The target was a CBS domain-containing protein from unclassified Chloroflexota.

Target sequence: MPAVVRDTRTVEQVMSGQFAFCFPSTGLAQAARMMAQNRVIELPVIVDQRCLGYVSYLDILQRYVKAQLDARAADLVRTPLPEVRPDLPLADGVALLRESGRQLVLVTTSAGMPLGALTVRDVSRAMAAAA

Starting binder: SSKLREKILEKFAKLLSKLYKQIAKELEEKGDEEGLDELDDLYQEVYNKVRRDPKKMKRFTKDLKKFKKKHGGKVTLKQLAKFVKDFFKREKKK

A model of the two together, with the target as the first chain:
């Protein structure tokens, strides 16, 4: 393996300025459209400036197979979605993505308010830039 | 500072969330699914375009409070969409 360049960046420095999310009331068709538009397969569910969890594309697909498309994101919420502070070292954010198996970790204020998300795509971009 | 940025974000997000909840409730009661989708898109557009700029957050919050007062504390989806469109139009001129 080639030597790994030491990366001192934080999660906030690497995360995208855009992150996709939905609400408990979001319909499954809308959630699926948002996932397609933003090229994600997991979508945080946000209410009152806090994260309830996430919706998985596979769970939406399961509802399509069963013709149960009148459901809302609230009906399919999965927990936990890992949350981190913006000053977390990037390496620790990457480890958390690996450990959780999630496509993103949510970046929050001390009060738990969403600031953004560190996605696998963000990490890939950051690693390519460092190379 | 980081603490100041978080306080500005809290005010911005709290106001936006309150309006979202009020409008979403009204749309749900009407069964207006297209409106709910539009509201979600609008909220996401605003949040993504504004939350990273403390000065823009302050201006948005100030302007939205005035707009809400002007409309008796309740705002329709159409009114919010127009407000947002006008806000970003003004921001581009700066």
């Amino acid at each position: 393996m080639p030597a790994v360049v030491r990366d001192t960046r934080t999660v906030e420095q690497v995360m995208s300025g855009q992150f996709a999310f939905c609400f408990p009331s979001t319909g499954l068709a809308q959630a699926a459209r948002m996932m397609a538009q933003n090229r994600v397969i997991e979508l945080p569910v946000i209410v009152d400036q806090r994260c309830l969890g996430y919706v998985s594309y596979l769970d939406i697909l399961q509802r399509y197979v069963k013709a149960q498309l009148d459901a809302r994101a609230a009906d399919l919420v999965r927990t936990p979605l890992p949350e981190v502070r913006p000053d977390l070292p990037l390496a620790d954010g990457v480890a958390l993505l690996r450990e959780s198996g999630r496509q993103l970790v949510l970046v929050t204020t001390s009060a738990g308010m969403p600031l953004g998300a560190l996605t696998v795509r963000d990490v890939s971009r950051a690693m390519a830039a460092a190379a | 500072s980081s603490k100041l940025r978080e306080k500005i974000l809290e005010k911005f997000a709290k106001l936006l969330s309150k309006l979202y909840k009020q409008i979403a409730k009204e749309l749900e009661e009407k069964g207006d699914e297209e409106g709910l989708d539009e509201l979600d898109d609008l909220y996401q557009e605003v949040y993504n375009k504004v939350r990273r700029d403390p000065k823009k957050m302050k201006r948005f919050t100030k302007d939205l409070k005035k707009f809400k007062k002007k409309h008796g504390g309740k705002v329709t989806l159409k009114q919010l969409a127009k407000f947002v469109k006008d806000f970003f139009k003004r921001e581009k001129k700066k």

All structures, and all effects on binding, were computed rather than measured.

The first design paired E6H with E10I, and its predicted affinity fell sharply from that of the starting binder, the initial reference. In the binder's first helix, E6 had formed a salt bridge with target R85. Histidine touched target T109 and L115 but gave up that charge pairing, while I10 lay against target M113 as glutamate had. Either substitution could have been responsible.

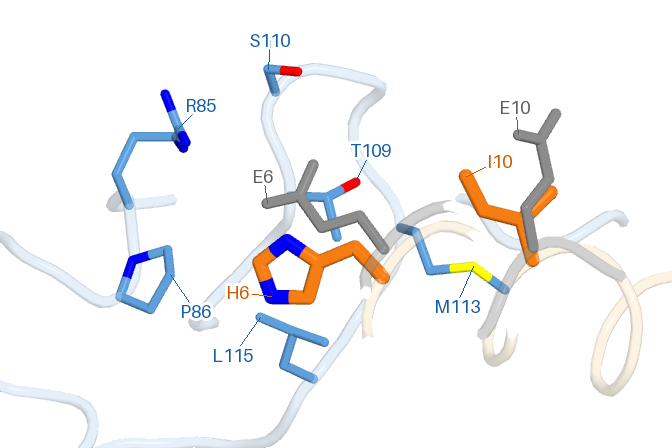
E6H and E10I near target R85, T109, M113 and L115, with old side chains gray, new ones orange and target residues blue. Only one of the repeated predictions is pictured each time, with dashes for its possible hydrogen bonds; the text follows the consensus of the predictions, so the two can differ.

The Y20F/R51F mutant was expected to bind far less avidly than the reference. Without its hydroxyl, binder residue 20 lost a hydrogen bond to target S25, and its contact with target F23 went too. In a binder loop, F51 still touched target L115 but could not replace arginine's hydrogen bonds to the backbone of target G17 and L115.

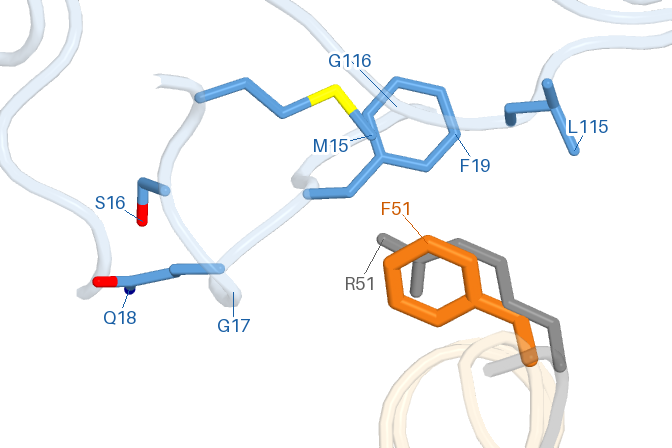
R51F beside target G17, F19 and L115.

Combining D37N and N48D in the binder's second helix greatly reduced modelled binding. N37 stayed against target Q30 and binder D48 against target Q18, but the hydrogen bond from N48 to the target's F19 backbone disappeared. Asparagine's amide can donate a hydrogen bond and aspartate's carboxylate cannot, which may explain part of the loss.

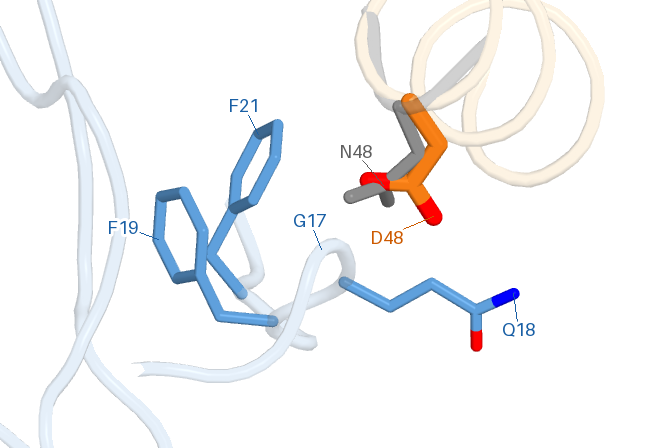
N48D beside target Q18, F19 and F21.

With A13V and R51F, computed affinity decreased steeply. Valine met target Q49 as alanine had, while F51 again lacked arginine's hydrogen bonds to the target backbone. Binder Y43 also lost contact with target F21. Suspicion fell on R51F for a second time, although it had not been tested alone.

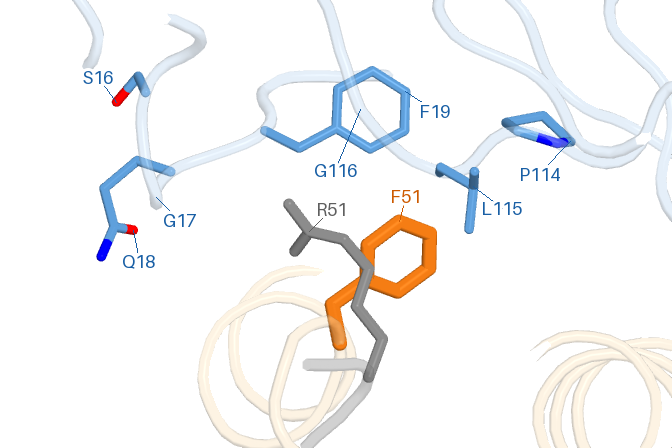
R51F near target G17, P114 and L115.

The Y20F/R52Y design was predicted to bind much more weakly than the reference. In the binder's loop, tyrosine rested on target G17 just as R52 had. F20 once more lost touch with target F23 and S25, suggesting that the hydroxyl of Y20 helped hold its ring in place, though the loop substitution may have shared the blame.

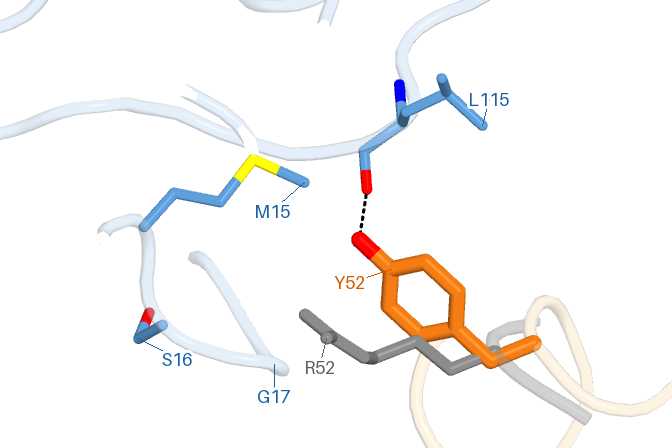
R52Y beside target S16, G17 and L115.

Together, L9M and A13I reduced predicted binding. Binder L9 had spanned target M113 and L115. Methionine kept only the L115 contact, while I13 reached target M113 as well as Q49. Rearranging the hydrophobic packing along the first helix in this way apparently cost more than it returned.

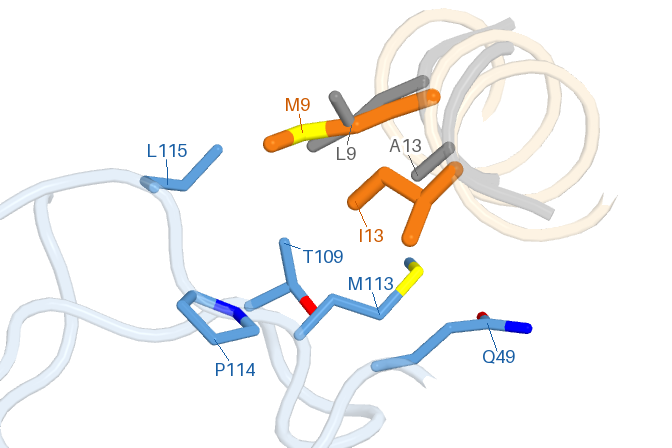
L9M and A13I near target Q49, M113 and L115.

The A13G variant's computed affinity increased, and it became the new reference. Alanine's methyl group had pressed against target Q49, whereas glycine hardly met it. Q49 now formed hydrogen bonds with the binder's backbone at L9 and K14. Glycine usually makes a helix less stable, but here removing the side chain seemed to give the target's glutamine room to reach the main chain.

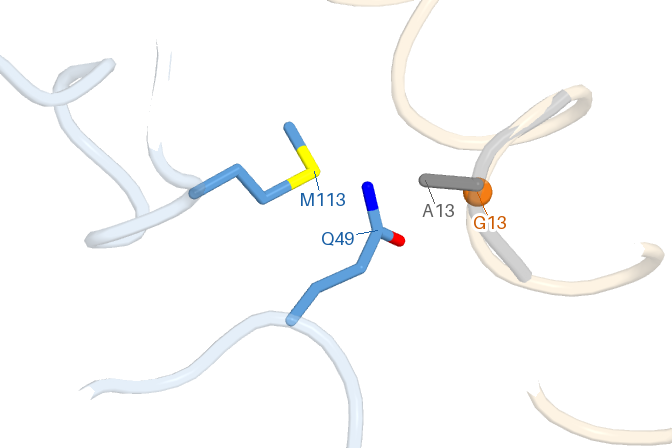
A13G beside target Q49 and M113.

Built on that reference, the G13Y/Y43L mutant was expected to bind less avidly. Y13 lay against target Q49, M113 and P114 and hydrogen-bonded to the P114 backbone. However, the binder lost the L9 backbone bond to Q49, along with the links from E6 to target R85 and S110. In the second helix, Y43 had covered target F21 and F23, and leucine reached only F23. The new contacts evidently did not make up for these losses.

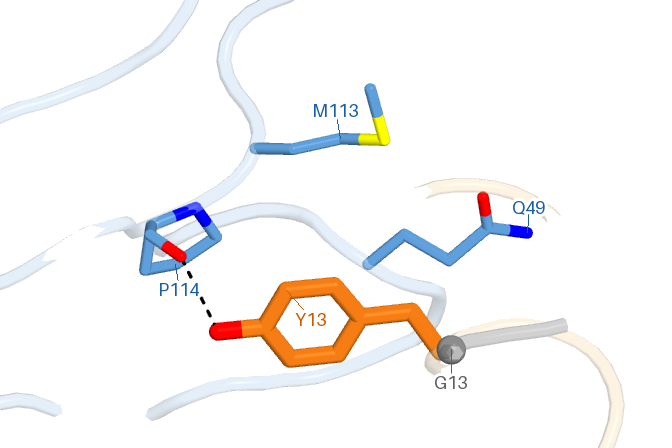
G13Y beside target Q49, M113 and P114.

G13R on its own cut modelled binding severely. Arginine leaned on target Q49, and the backbone hydrogen bonds from binder L9 and K14 vanished. New hydrogen bonds elsewhere did not rescue the design, supporting the idea that Q49 needed open space at binder position 13.

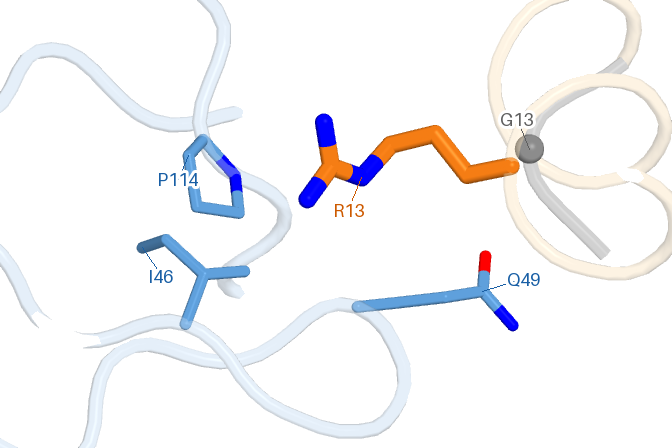
G13R near target I46, Q49 and P114.

For G13L with Y43G, predicted affinity dropped a long way. Leucine touched target Q49 and M113, and again the binder's backbone bonds to Q49 were gone. Glycine at 43 had no ring to offer target F21 and F23, and may also have loosened the second helix. Both substitutions plausibly contributed.

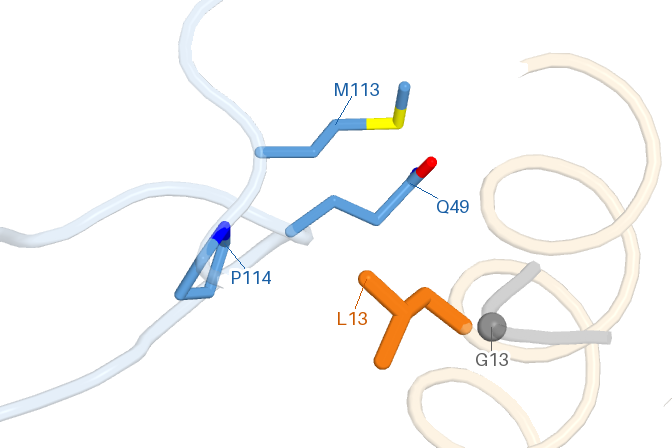
G13L beside target Q49, M113 and P114.

The G13A/E33K design was computed to bind less tightly than the reference. Restoring alanine removed the backbone hydrogen bonds to target Q49. In the binder's second helix, reversing the charge of E33 broke its salt bridge with target R72, and lysine only grazed target D70. Since alanine had already fared worse than glycine, the cost of E33K itself remained unclear.

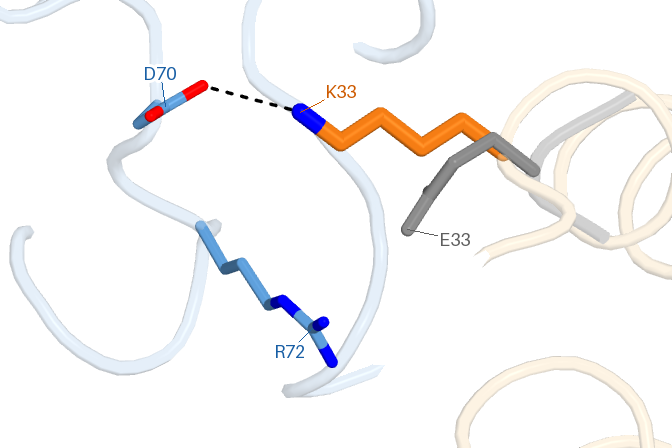
E33K near target D70 and R72.

E10K did essentially nothing to predicted binding, and it was not carried forward. Lysine lay against target M113 as glutamate had. That contact probably relied on the hydrocarbon stretch the two side chains share, with the charge at the tip mattering little.

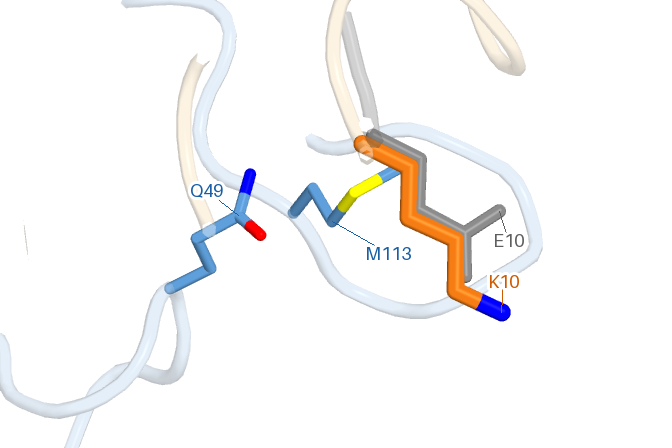
E10K near target Q49 and M113.

The D37S variant's modelled affinity was about the same, so the reference stood. Binder D37 had touched target Q30 and formed a salt bridge with target R33, while serine merely brushed Q30. The contacts did not explain why losing the salt bridge cost so little.

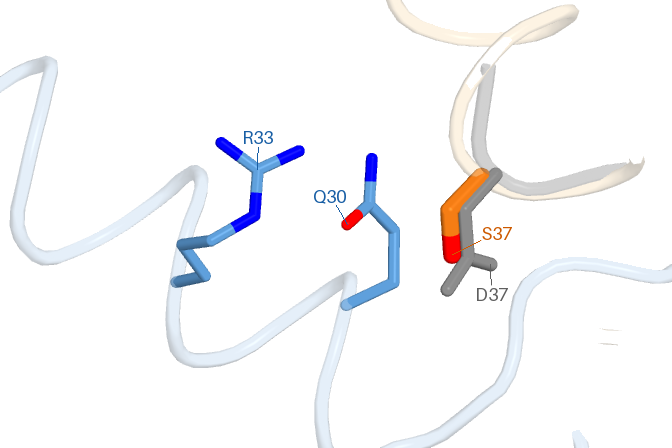
D37S beside target Q30 and R33.

The L9A/Y20L mutant was expected to bind far less avidly. In the reference, these first-helix residues rested on target L115 and F23, respectively. The mutant could not be placed reliably on the target, so its contacts were unknown. Shrinking one hydrophobic side chain and removing an aromatic ring may have left the helix poorly anchored.

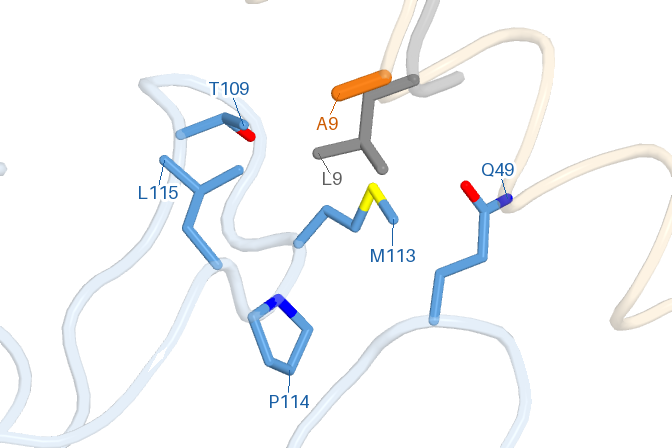
L9A with target Q49, M113 and L115.

Pairing E6D with Q44V improved predicted binding, and both joined A13G in the reference. The shorter D6 kept its contact with target T109 but lost the salt bridge to R85 and the hydrogen bond to S110. In the second helix, V44 gave up glutamine's hydrogen bond to the target's F21 backbone and its contact with M34, and sat against target F21 and F23. Binder L9 also gained contact with target M113, and Y47 with target P114. A compact hydrophobic side chain plausibly suited the phenylalanines, but neither substitution was tested alone.

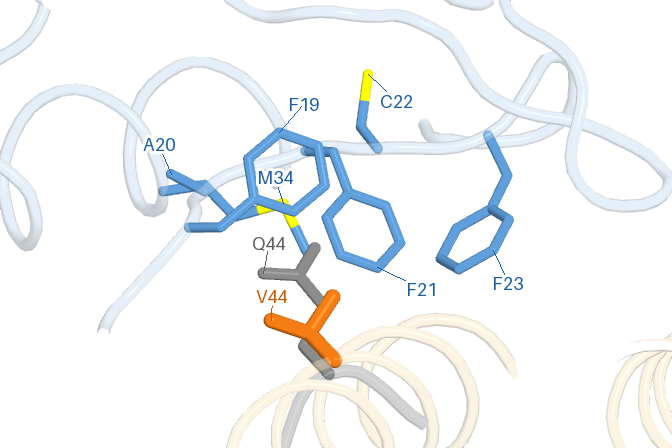
Q44V near target F21, F23 and M34.

With S2K and R51K, computed affinity was roughly maintained, and neither was kept. Binder S2 had made no lasting contact, and lysine there only skimmed target D87. K51 retained the hydrogen bond to the target's G17 backbone and the packing against L115, losing the bond to the L115 backbone. Unlike phenylalanine, another long, positively charged donor seemed able to do most of arginine's job.

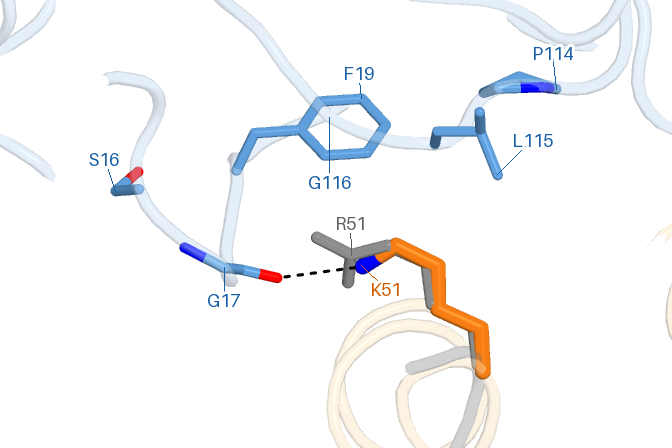
R51K beside target G17, F19 and L115.

The best design overall carried E6D, A13G and Q44V. It was predicted to bind far better than the starting binder, with a confidently modelled interface.

Final binder: SSKLRDKILEKFGKLLSKLYKQIAKELEEKGDEEGLDELDDLYVEVYNKVRRDPKKMKRFTKDLKKFKKKHGGKVTLKQLAKFVKDFFKREKKK

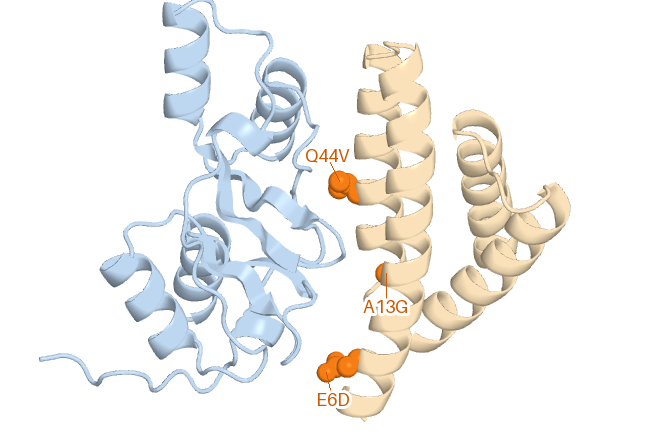
The final complex, with the target pale blue, the binder pale orange and the side chains that differ from the start as orange spheres.

The predictions favored a binder that covered target F21 and F23 with aromatic and hydrophobic side chains, namely tyrosines at 20, 43 and 47 and valine at 44, and set leucine at 9 against target M113. The clearest preference was for glycine at 13, which appeared to let target Q49 reach the binder's backbone. They also favored hydrogen-bond donors facing the target's backbone: asparagine at 48, and arginine or lysine at 51. Charge seemed less critical at binder positions 10 and 37, and the best design managed without a salt bridge at 6.

The main thing to avoid, by these predictions, was a side chain at 13. Designs with phenylalanine at 20 or 51, aspartate at 48, or smaller residues at 9, 20 or 43 also fared poorly, although each of those substitutions came with a partner that may have shared the cost.